# Side-chain changes in a nanobody against peptidyl-tRNA hydrolase

The nanobody covers a surface of Sulfolobus acidocaldarius peptidyl-tRNA hydrolase made of helices, strands and loops, where leucines and isoleucines lie among charged and polar side chains. Every structure and binding effect here is computed rather than measured.

Target sequence: MKMAVLVRTDLDMGKGKIAAQVAHAAVSLVLEIVQKRSKAEWKEWLEMWINQGQPKIVLKVKNLDELLEKYNKALQSGLPATIIQDAGKTQIEPGTITCAGIGPGPEEMIDNITGDLKLL

Starting nanobody: DVQLVESGGGLVQAGGSLRLSCAASGFTFSAIYMYWGRQAPGKGREWVSGINPRGGEKAYASSVKGRFTISRDNAKNTLYLQMNNLKPEDTALYYCAKIELEYYGNSTYWGQGTQVTVSS

Co-folded model of the target and the binder:
Amino acid sequence: MKMAVLVRTDLDMGKGKIAAQVAHAAVSLVLEIVQKRSKAEWKEWLEMWINQGQPKIVLKVKNLDELLEKYNKALQSGLPATIIQDAGKTQIEPGTITCAGIGPGPEEMIDNITGDLKLL
Amino acid sequence: DVQLVESGGGLVQAGGSLRLSCAASGFTFSAIYMYWGRQAPGKGREWVSGINPRGGEKAYASSVKGRFTISRDNAKNTLYLQMNNLKPEDTALYYCAKIELEYYGNSTYWGQGTQVTVSS
């Protein structure tokens, strides 16, 4: 089981901002599964992922189009997925989509979507 | 309370057009990235088109690009989807959606949806 977080590289975000957005993605995915009426399958994957030490990878996407294409493939594959928008108080416009989270889920399913992306 | 109320769906012949509306309340609409999703019978949800708060950045799934146009009127708290050259495969329940700023994409709210049926 793994979780993937896809980060846009076209936004000129500082290291601290990237770290905060990735943290938001991870928390939002877990909260989506725990707090909402979710598939029993997603809850099983979450439990397995926790027992495996919560493995996470952070990957680059070049722009919003690539981020949303991967996000849509995750939804259509039946994976947990979320998108993160920034409040935009400083260097980027409010409501800018900054990253997407995918999983936790089977590594093969995650790799079929994200396997062509490079690590951040 | 957040409310998203879709309208403008209906039965239309292939090649036809429809314009969907989404009336939003209970949040600061002008600060939020908004998108349209759809769900065909027996399928998962599909992301269709999104628009940033100011309307300057628009994104489309490849299946609808060139045929659908997203827009927003922040003075009226309304999101729109102009759908042209409709195909039978566009038949679905169409939802508007927002992402919570408080948790940076923690929750996606979906409206009840409006049915679009495209006959051949």
């Amino acid at each position: 089981m793994k979780m993937a977080v896809l980060v846009r590289t076209d936004l000129d975000m500082g290291k601290g901002k990237i770290a905060a957005q990735v943290a938001h993605a991870a928390v939002s995915l877990v909260l989506e599964i725990v707090q909402k009426r979710s598939k029993a399958e997603w809850k099983e994957w979450l439990e397995m992922w926790i027992n495996q030490g919560q493995p996470k990878i952070v990957l680059k996407v070049k722009n919003l189009d690539e981020l949303l294409e991967k996000y849509n493939k995750a939804l259509q594959s039946g994976l947990p997925a979320t998108i993160i928008q920034d409040a935009g108080k400083t260097q980027i416009e409010p409501g800018t989509i900054t990253c997407a989270g995918i999983g936790p889920g089977p590594e093969e399913m995650i790799d079929n979507i994200t396997g062509d992306l490079k690590l951040l | 309370d957040v409310q998203l109320v879709e309208s403008g769906g209906g039965l239309v012949q292939a090649g036809g057009s429809l314009r969907l509306s989404c009336a939003a309340s209970g949040f600061t609409f002008s600060a939020i990235y908004m998108y349209w999703g759809r769900q065909a019978p027996g399928k998962g949800r599909e992301w269709v088109s999104g628009i940033n708060p100011r309307g300057g950045e628009k994104a489309y799934a490849s299946s609808v690009k060139g045929r659908f146009t997203i827009s927003r009127d922040n003075a009226k708290n309304t999101l729109y989807l102009q759908m042209n050259n409709l195909k039978p495969e566009d038949t679905a329940l169409y939802y508007c959606a927002k992402i919570e700023l408080e948790y940076y994409g923690n929750s996606t709210y979906w409206g009840q949806g409006t049915q679009v049926t495209v006959s051949s």

Numbering is sequential along each chain, with no antibody scheme, and residues are the nanobody's unless assigned to the target. In the starting design, the first running best, framework W47 rests on target L68 and Y71, while the binding loops, CDR1 to CDR3, reach target residues including I83, Q85, E93 and I97.

## 1. Y35W/Y104D/S107E

What do a larger CDR1 ring and two CDR3 acids do?

The predicted effect is neutral, so the start stays. Where Y35 only grazes the target, W35 lies against target L68, I83 and I97. E107 forms a salt bridge with target K36, while D104 makes only glancing contact. The pose shifts and backbone hydrogen bonds to target Q85 disappear, perhaps cancelling the gains.

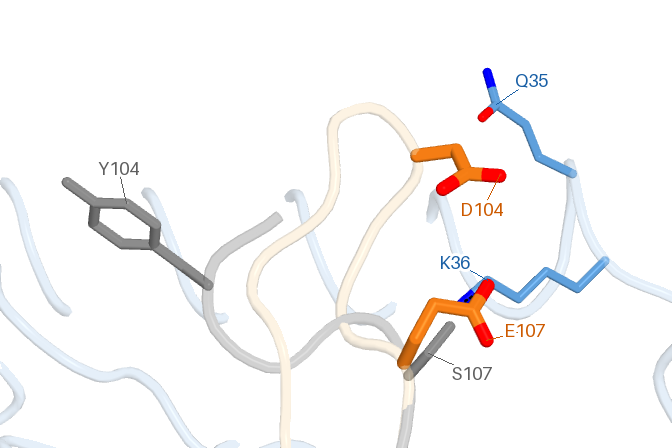
Y104D/S107E near target Q35 and K36, with the old binder overlaid on the new pose, old side chains gray, new ones orange and target residues blue. The close-ups each come from a single predicted structure, whose polar contacts are dashed; the discussion ignores those that don't recur across predictions.

## 2. P53V/Y103G/Y104F

How does valine in CDR2 fare alongside replacing two CDR3 tyrosines?

This variant scores below the start and is dropped. F104 settles against target L31, E32, Q35 and K36, but V53 loses proline's contact with target G95, and G103 holds nothing. In the shifted pose, R54 also loses its salt bridge to target E93.

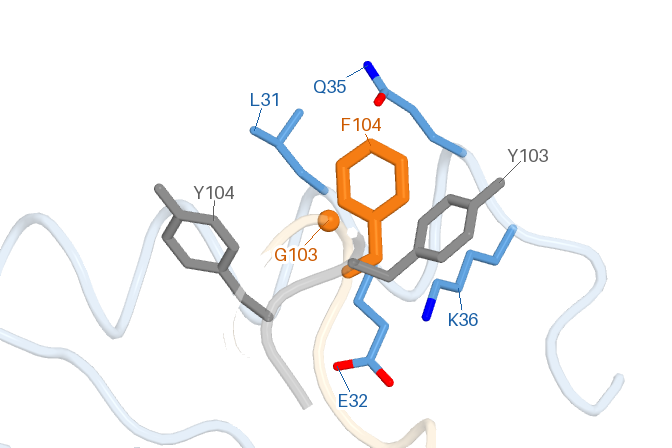
Y103G/Y104F near target L31, E32, Q35 and K36, with the old binder overlaid.

## 3. P53Y

What happens when the CDR2 proline becomes tyrosine?

Predicted binding is about unchanged, and the start remains. Y53 keeps the contact with target G95 and hydrogen-bonds to the backbone of target P94. The binder moves, however, giving up hydrogen bonds to target Q85 and N72, which may offset this.

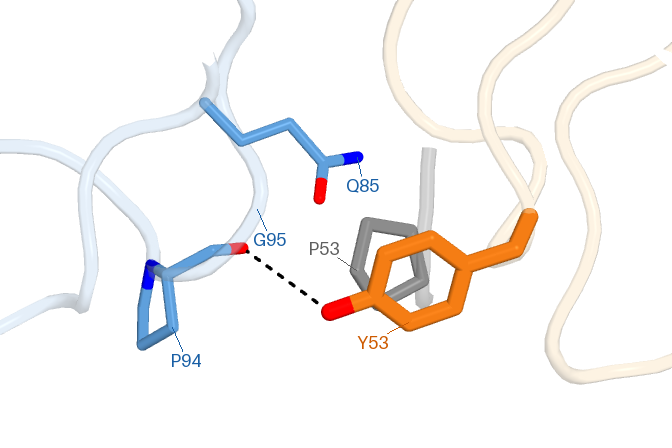
P53Y beside target Q85, P94 and G95.

## 4. P53M/S107W

What about methionine there, with tryptophan in CDR3?

The pair is predicted to improve binding and becomes the running best. M53 meets target G95 as proline does, and W107 has no stable partner. The benefit may come from a shift that brings Y35 onto target L68, W47 onto target E69 and A59 onto target D65.

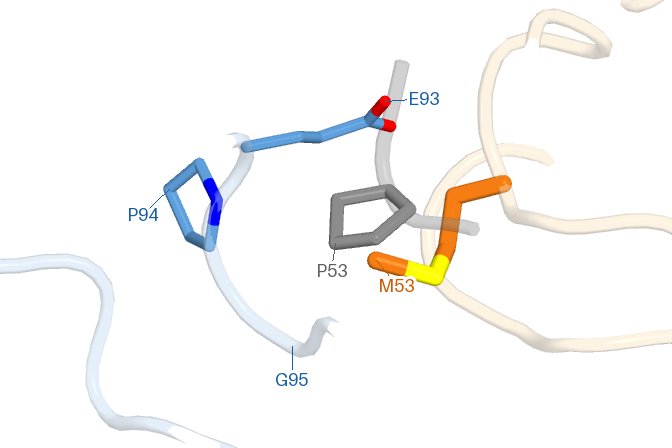
P53M beside target E93, P94 and G95.

## 5. Y33F

What follows from removing this CDR1 hydroxyl?

The variant scores level with the running best and is not kept. The more hydrophobic ring stays on target I97 and adds target L64 and L68, but Y35 leaves target L68, suggesting an even trade.

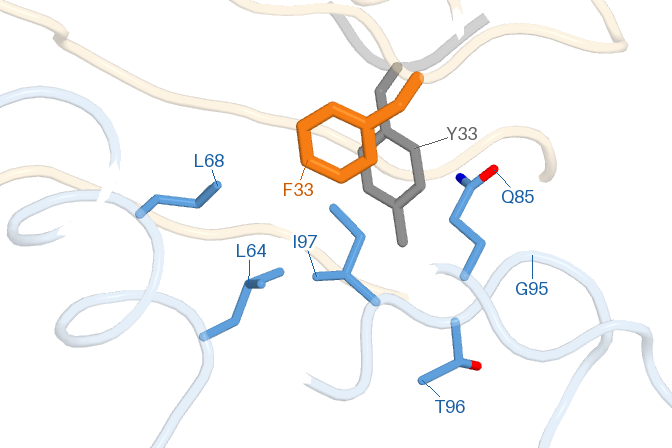
Y33F among target L64, L68 and I97.

## 6. Y33V/N52R/E102H

How does the design respond to one change in each loop?

It is expected to be a much weaker binder and is set aside. Valine removes the ring lying on target I97, whereas N52 and E102 have little contact to lose. No reliable pose emerges, so no single change can be blamed.

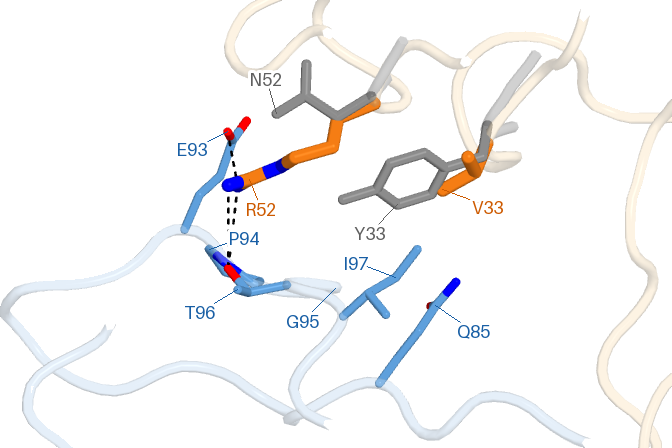
Y33V/N52R near target Q85, E93 and I97.

## 7. Y33T/R54Y/Y103D

What do threonine, tyrosine and aspartate do across the three loops?

The predicted effect is strongly negative, and the running best stands. Beforehand, R54 only brushes target E93 and Y103 has no lasting contact; afterwards, the binder cannot be placed with confidence. Losing the ring at 33 is a plausible but unproven cause shared with variant 6.

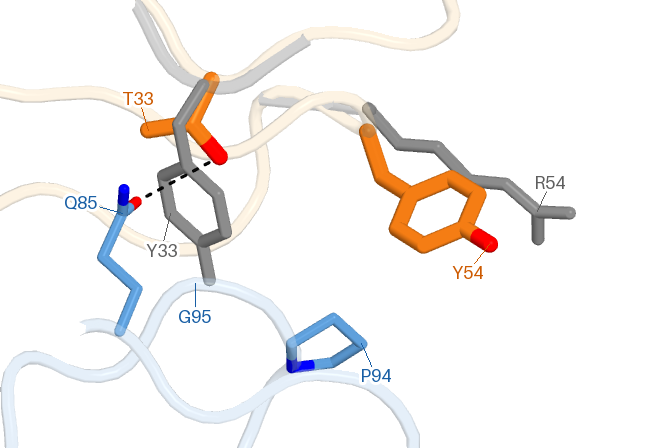
Y33T/R54Y near target Q85, P94 and G95, with the old binder overlaid.

## 8. R54Y/L101I/Y104M

What if R54Y comes with two aliphatic replacements in CDR3?

This combination scores far below the running best and is discarded. L101 normally sits against target I83 and Q85, where isoleucine, branching nearer the backbone, might fit poorly. R54Y could equally be responsible, and the pose is too uncertain to tell.

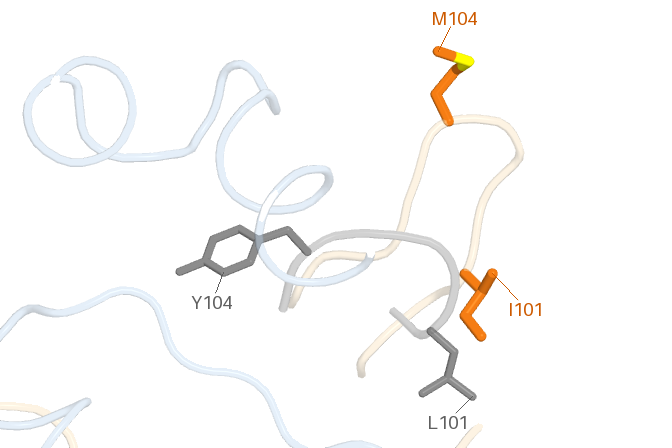
L101I/Y104M with the old binder overlaid and no target residue near enough to draw.

## 9. Y104F/N106T

How do phenylalanine and threonine fare at two loosely engaged CDR3 positions?

They leave predicted binding about the same and are not retained. F104 lies along target L31, E32 and Q35, and T106 hydrogen-bonds to target Y71. Possibly balancing this, Y35 leaves target L68 and K65 leaves target D65.

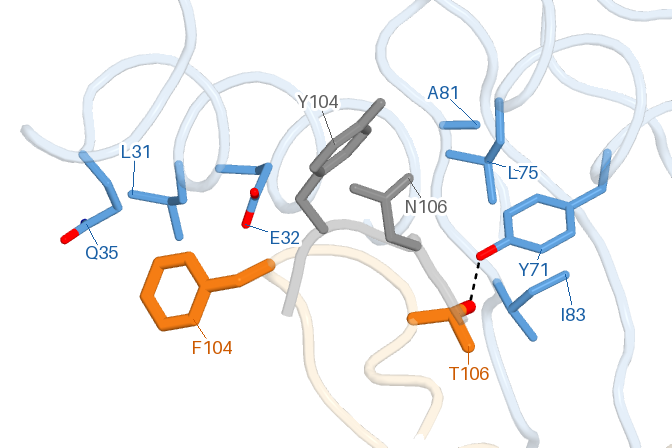
Y104F/N106T beside target L31, E32, Q35 and Y71.

## 10. W107S

What happens when CDR3 position 107 returns to serine?

The change is predicted to impair binding, so W107 stays. Tryptophan has no stable contact and serine merely grazes target K36, so local contacts do not explain the result. The effect may be indirect: the pose shifts, parting Y35 from target L68 and W47 from target E69.

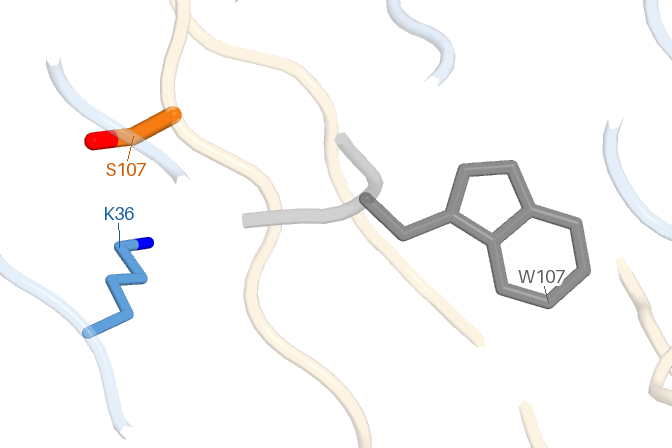
W107S near target K36, with the old binder overlaid.

## 11. Y33F/L101F/W107S

What if that serine comes with phenylalanines in CDR1 and CDR3?

This variant is expected to be a much stronger binder and becomes the running best. F101 keeps leucine's contacts with target I83 and Q85 and also reaches target I97, while F33 covers target L68 and I97. S107 hydrogen-bonds to target K36, and Y35 to target N72.

Alone, Y33F is neutral and W107S unfavorable, which points to L101F or to cooperation among the changes. Two flat rings may cover this hydrophobic patch more fully.

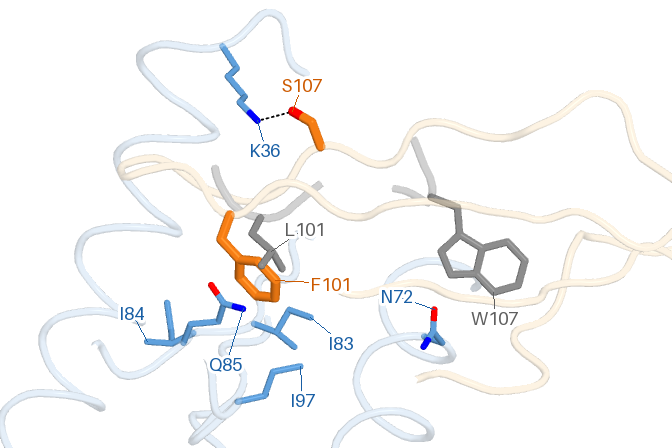
L101F/W107S with target K36, I83, Q85 and I97.

## 12. A59I

What does enlarging this CDR2 alanine do?

It is predicted to impair binding severely, so alanine stays. A59 fits against target L64 and D65, whereas isoleucine yields no dependable pose. There is probably little room for more than a methyl group.

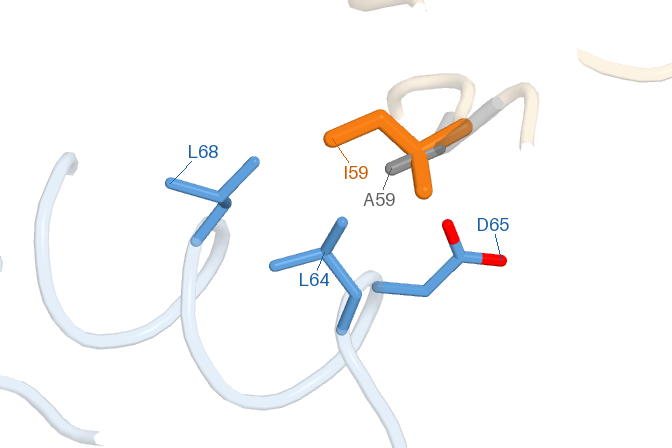
A59I beside target L64, D65 and L68.

## 13. Y35F/E102Y/S107W

How do three aromatic replacements in CDR1 and CDR3 fare?

They score far below the running best and are dropped. F35 still touches target L68 but lacks the hydroxyl that bonds to target N72. Target K36 loses both its salt bridge with E102 and its hydrogen bond with S107. These polar losses probably matter, though their shares cannot be separated.

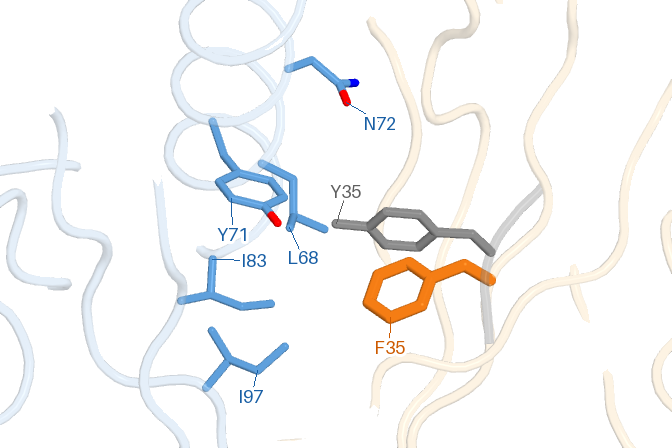
Y35F near target L68, Y71 and N72.

## 14. A31D/M53P/T108F

What comes of restoring the CDR2 proline with a CDR1 acid and a CDR3 ring?

The predicted effect is positive, and all three changes carry forward. F108 rests on target Y71, where threonine has no stable contact. D31 finds no partner and P53 only skims target G95, although N52 gains a hydrogen bond to target E93. The aromatic pairing is a plausible contributor, but is not tested alone.

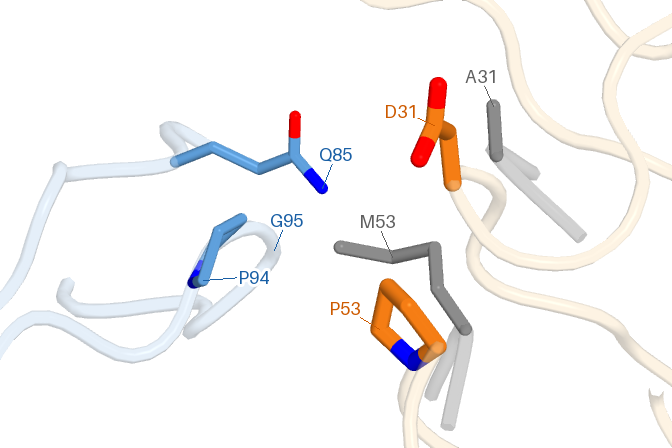
A31D/M53P with target Q85, P94 and G95.

## 15. I32Y

What does exchanging a CDR1 isoleucine for tyrosine do?

The variant scores slightly above the running best and replaces it. Neither side chain steadily touches the target, and N52 and R54 lose contacts with target E93, so the contacts leave this small gain unexplained.

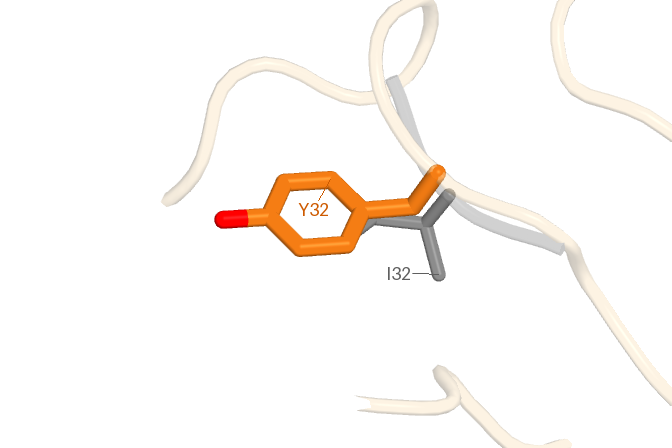
I32Y, with no target residue near enough to draw.

## 16. F33Y

What happens when CDR1 position 33 regains its hydroxyl?

The result is expected to be a weaker binder, so F33 stays. Phenylalanine touches target L64 and I97, but tyrosine keeps only the latter. A hydroxyl may suit this hydrophobic spot poorly, though the neutral exchange in variant 5 suggests that the preference depends on the surrounding residues.

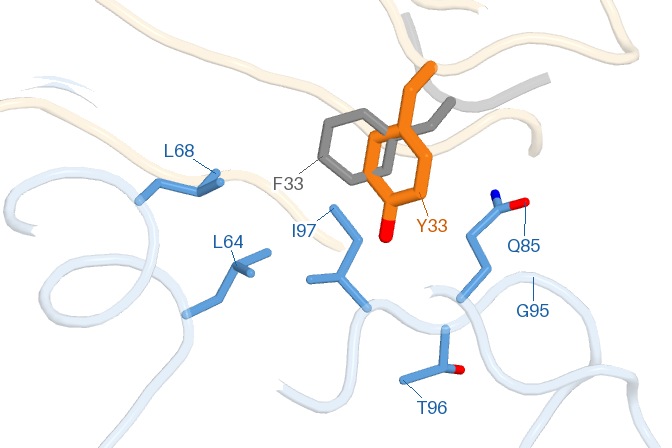
F33Y among target L64, L68 and I97.

## 17. R54K

How does lysine compare with arginine in CDR2?

The predicted effect is negligible, and R54 remains. Both are positively charged and only brush target E93. Y103 loses contacts with target L31 and Q35, and N106 with target K36, at no evident cost.

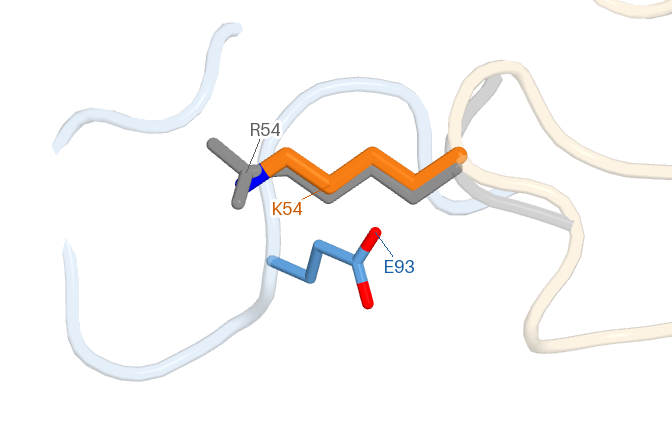
R54K near target E93.

## What the target wants from a binder

The overall best is variant 15, which scores far above the start and has a confidently predicted interface. It carries A31D/I32Y/Y33F/L101F/T108F.

Final sequence: DVQLVESGGGLVQAGGSLRLSCAASGFTFSDYFMYWGRQAPGKGREWVSGINPRGGEKAYASSVKGRFTISRDNAKNTLYLQMNNLKPEDTALYYCAKIEFEYYGNSFYWGQGTQVTVSS

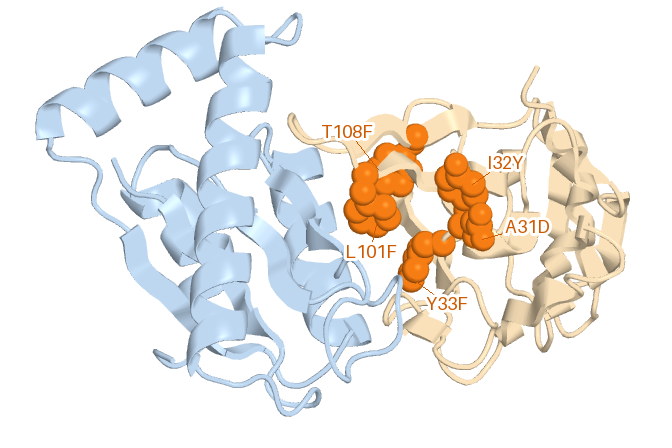
The final complex, with the target pale blue, the binder pale orange and side chains that differ from the start as orange spheres.

The predictions favor a hydrophobic, aromatic center: F33 on target L64 and I97, F101 on target I83, Q85 and I97, W47 on target L68, and F108 on target Y71. They also favor a small residue at 59, against target L64 and D65.

Around this center, the favored design places polar partners. Y35 hydrogen-bonds to target N72, S62 to target E69, Y103 to target Q35, and N106 to target K36, Y71 and T82. E57 and K65 form salt bridges with target R8 and D65, respectively.

The clearest thing to avoid is bulk at 59, followed by a hydroxyl at 33 in the final setting. With less certainty, because the changes come in groups, the predictions also disfavor losing the ring at 33, placing tyrosine at 54, and removing the polar partners of target N72 and K36 together. Added contacts alone do not guarantee better predicted binding, since others are often lost in exchange.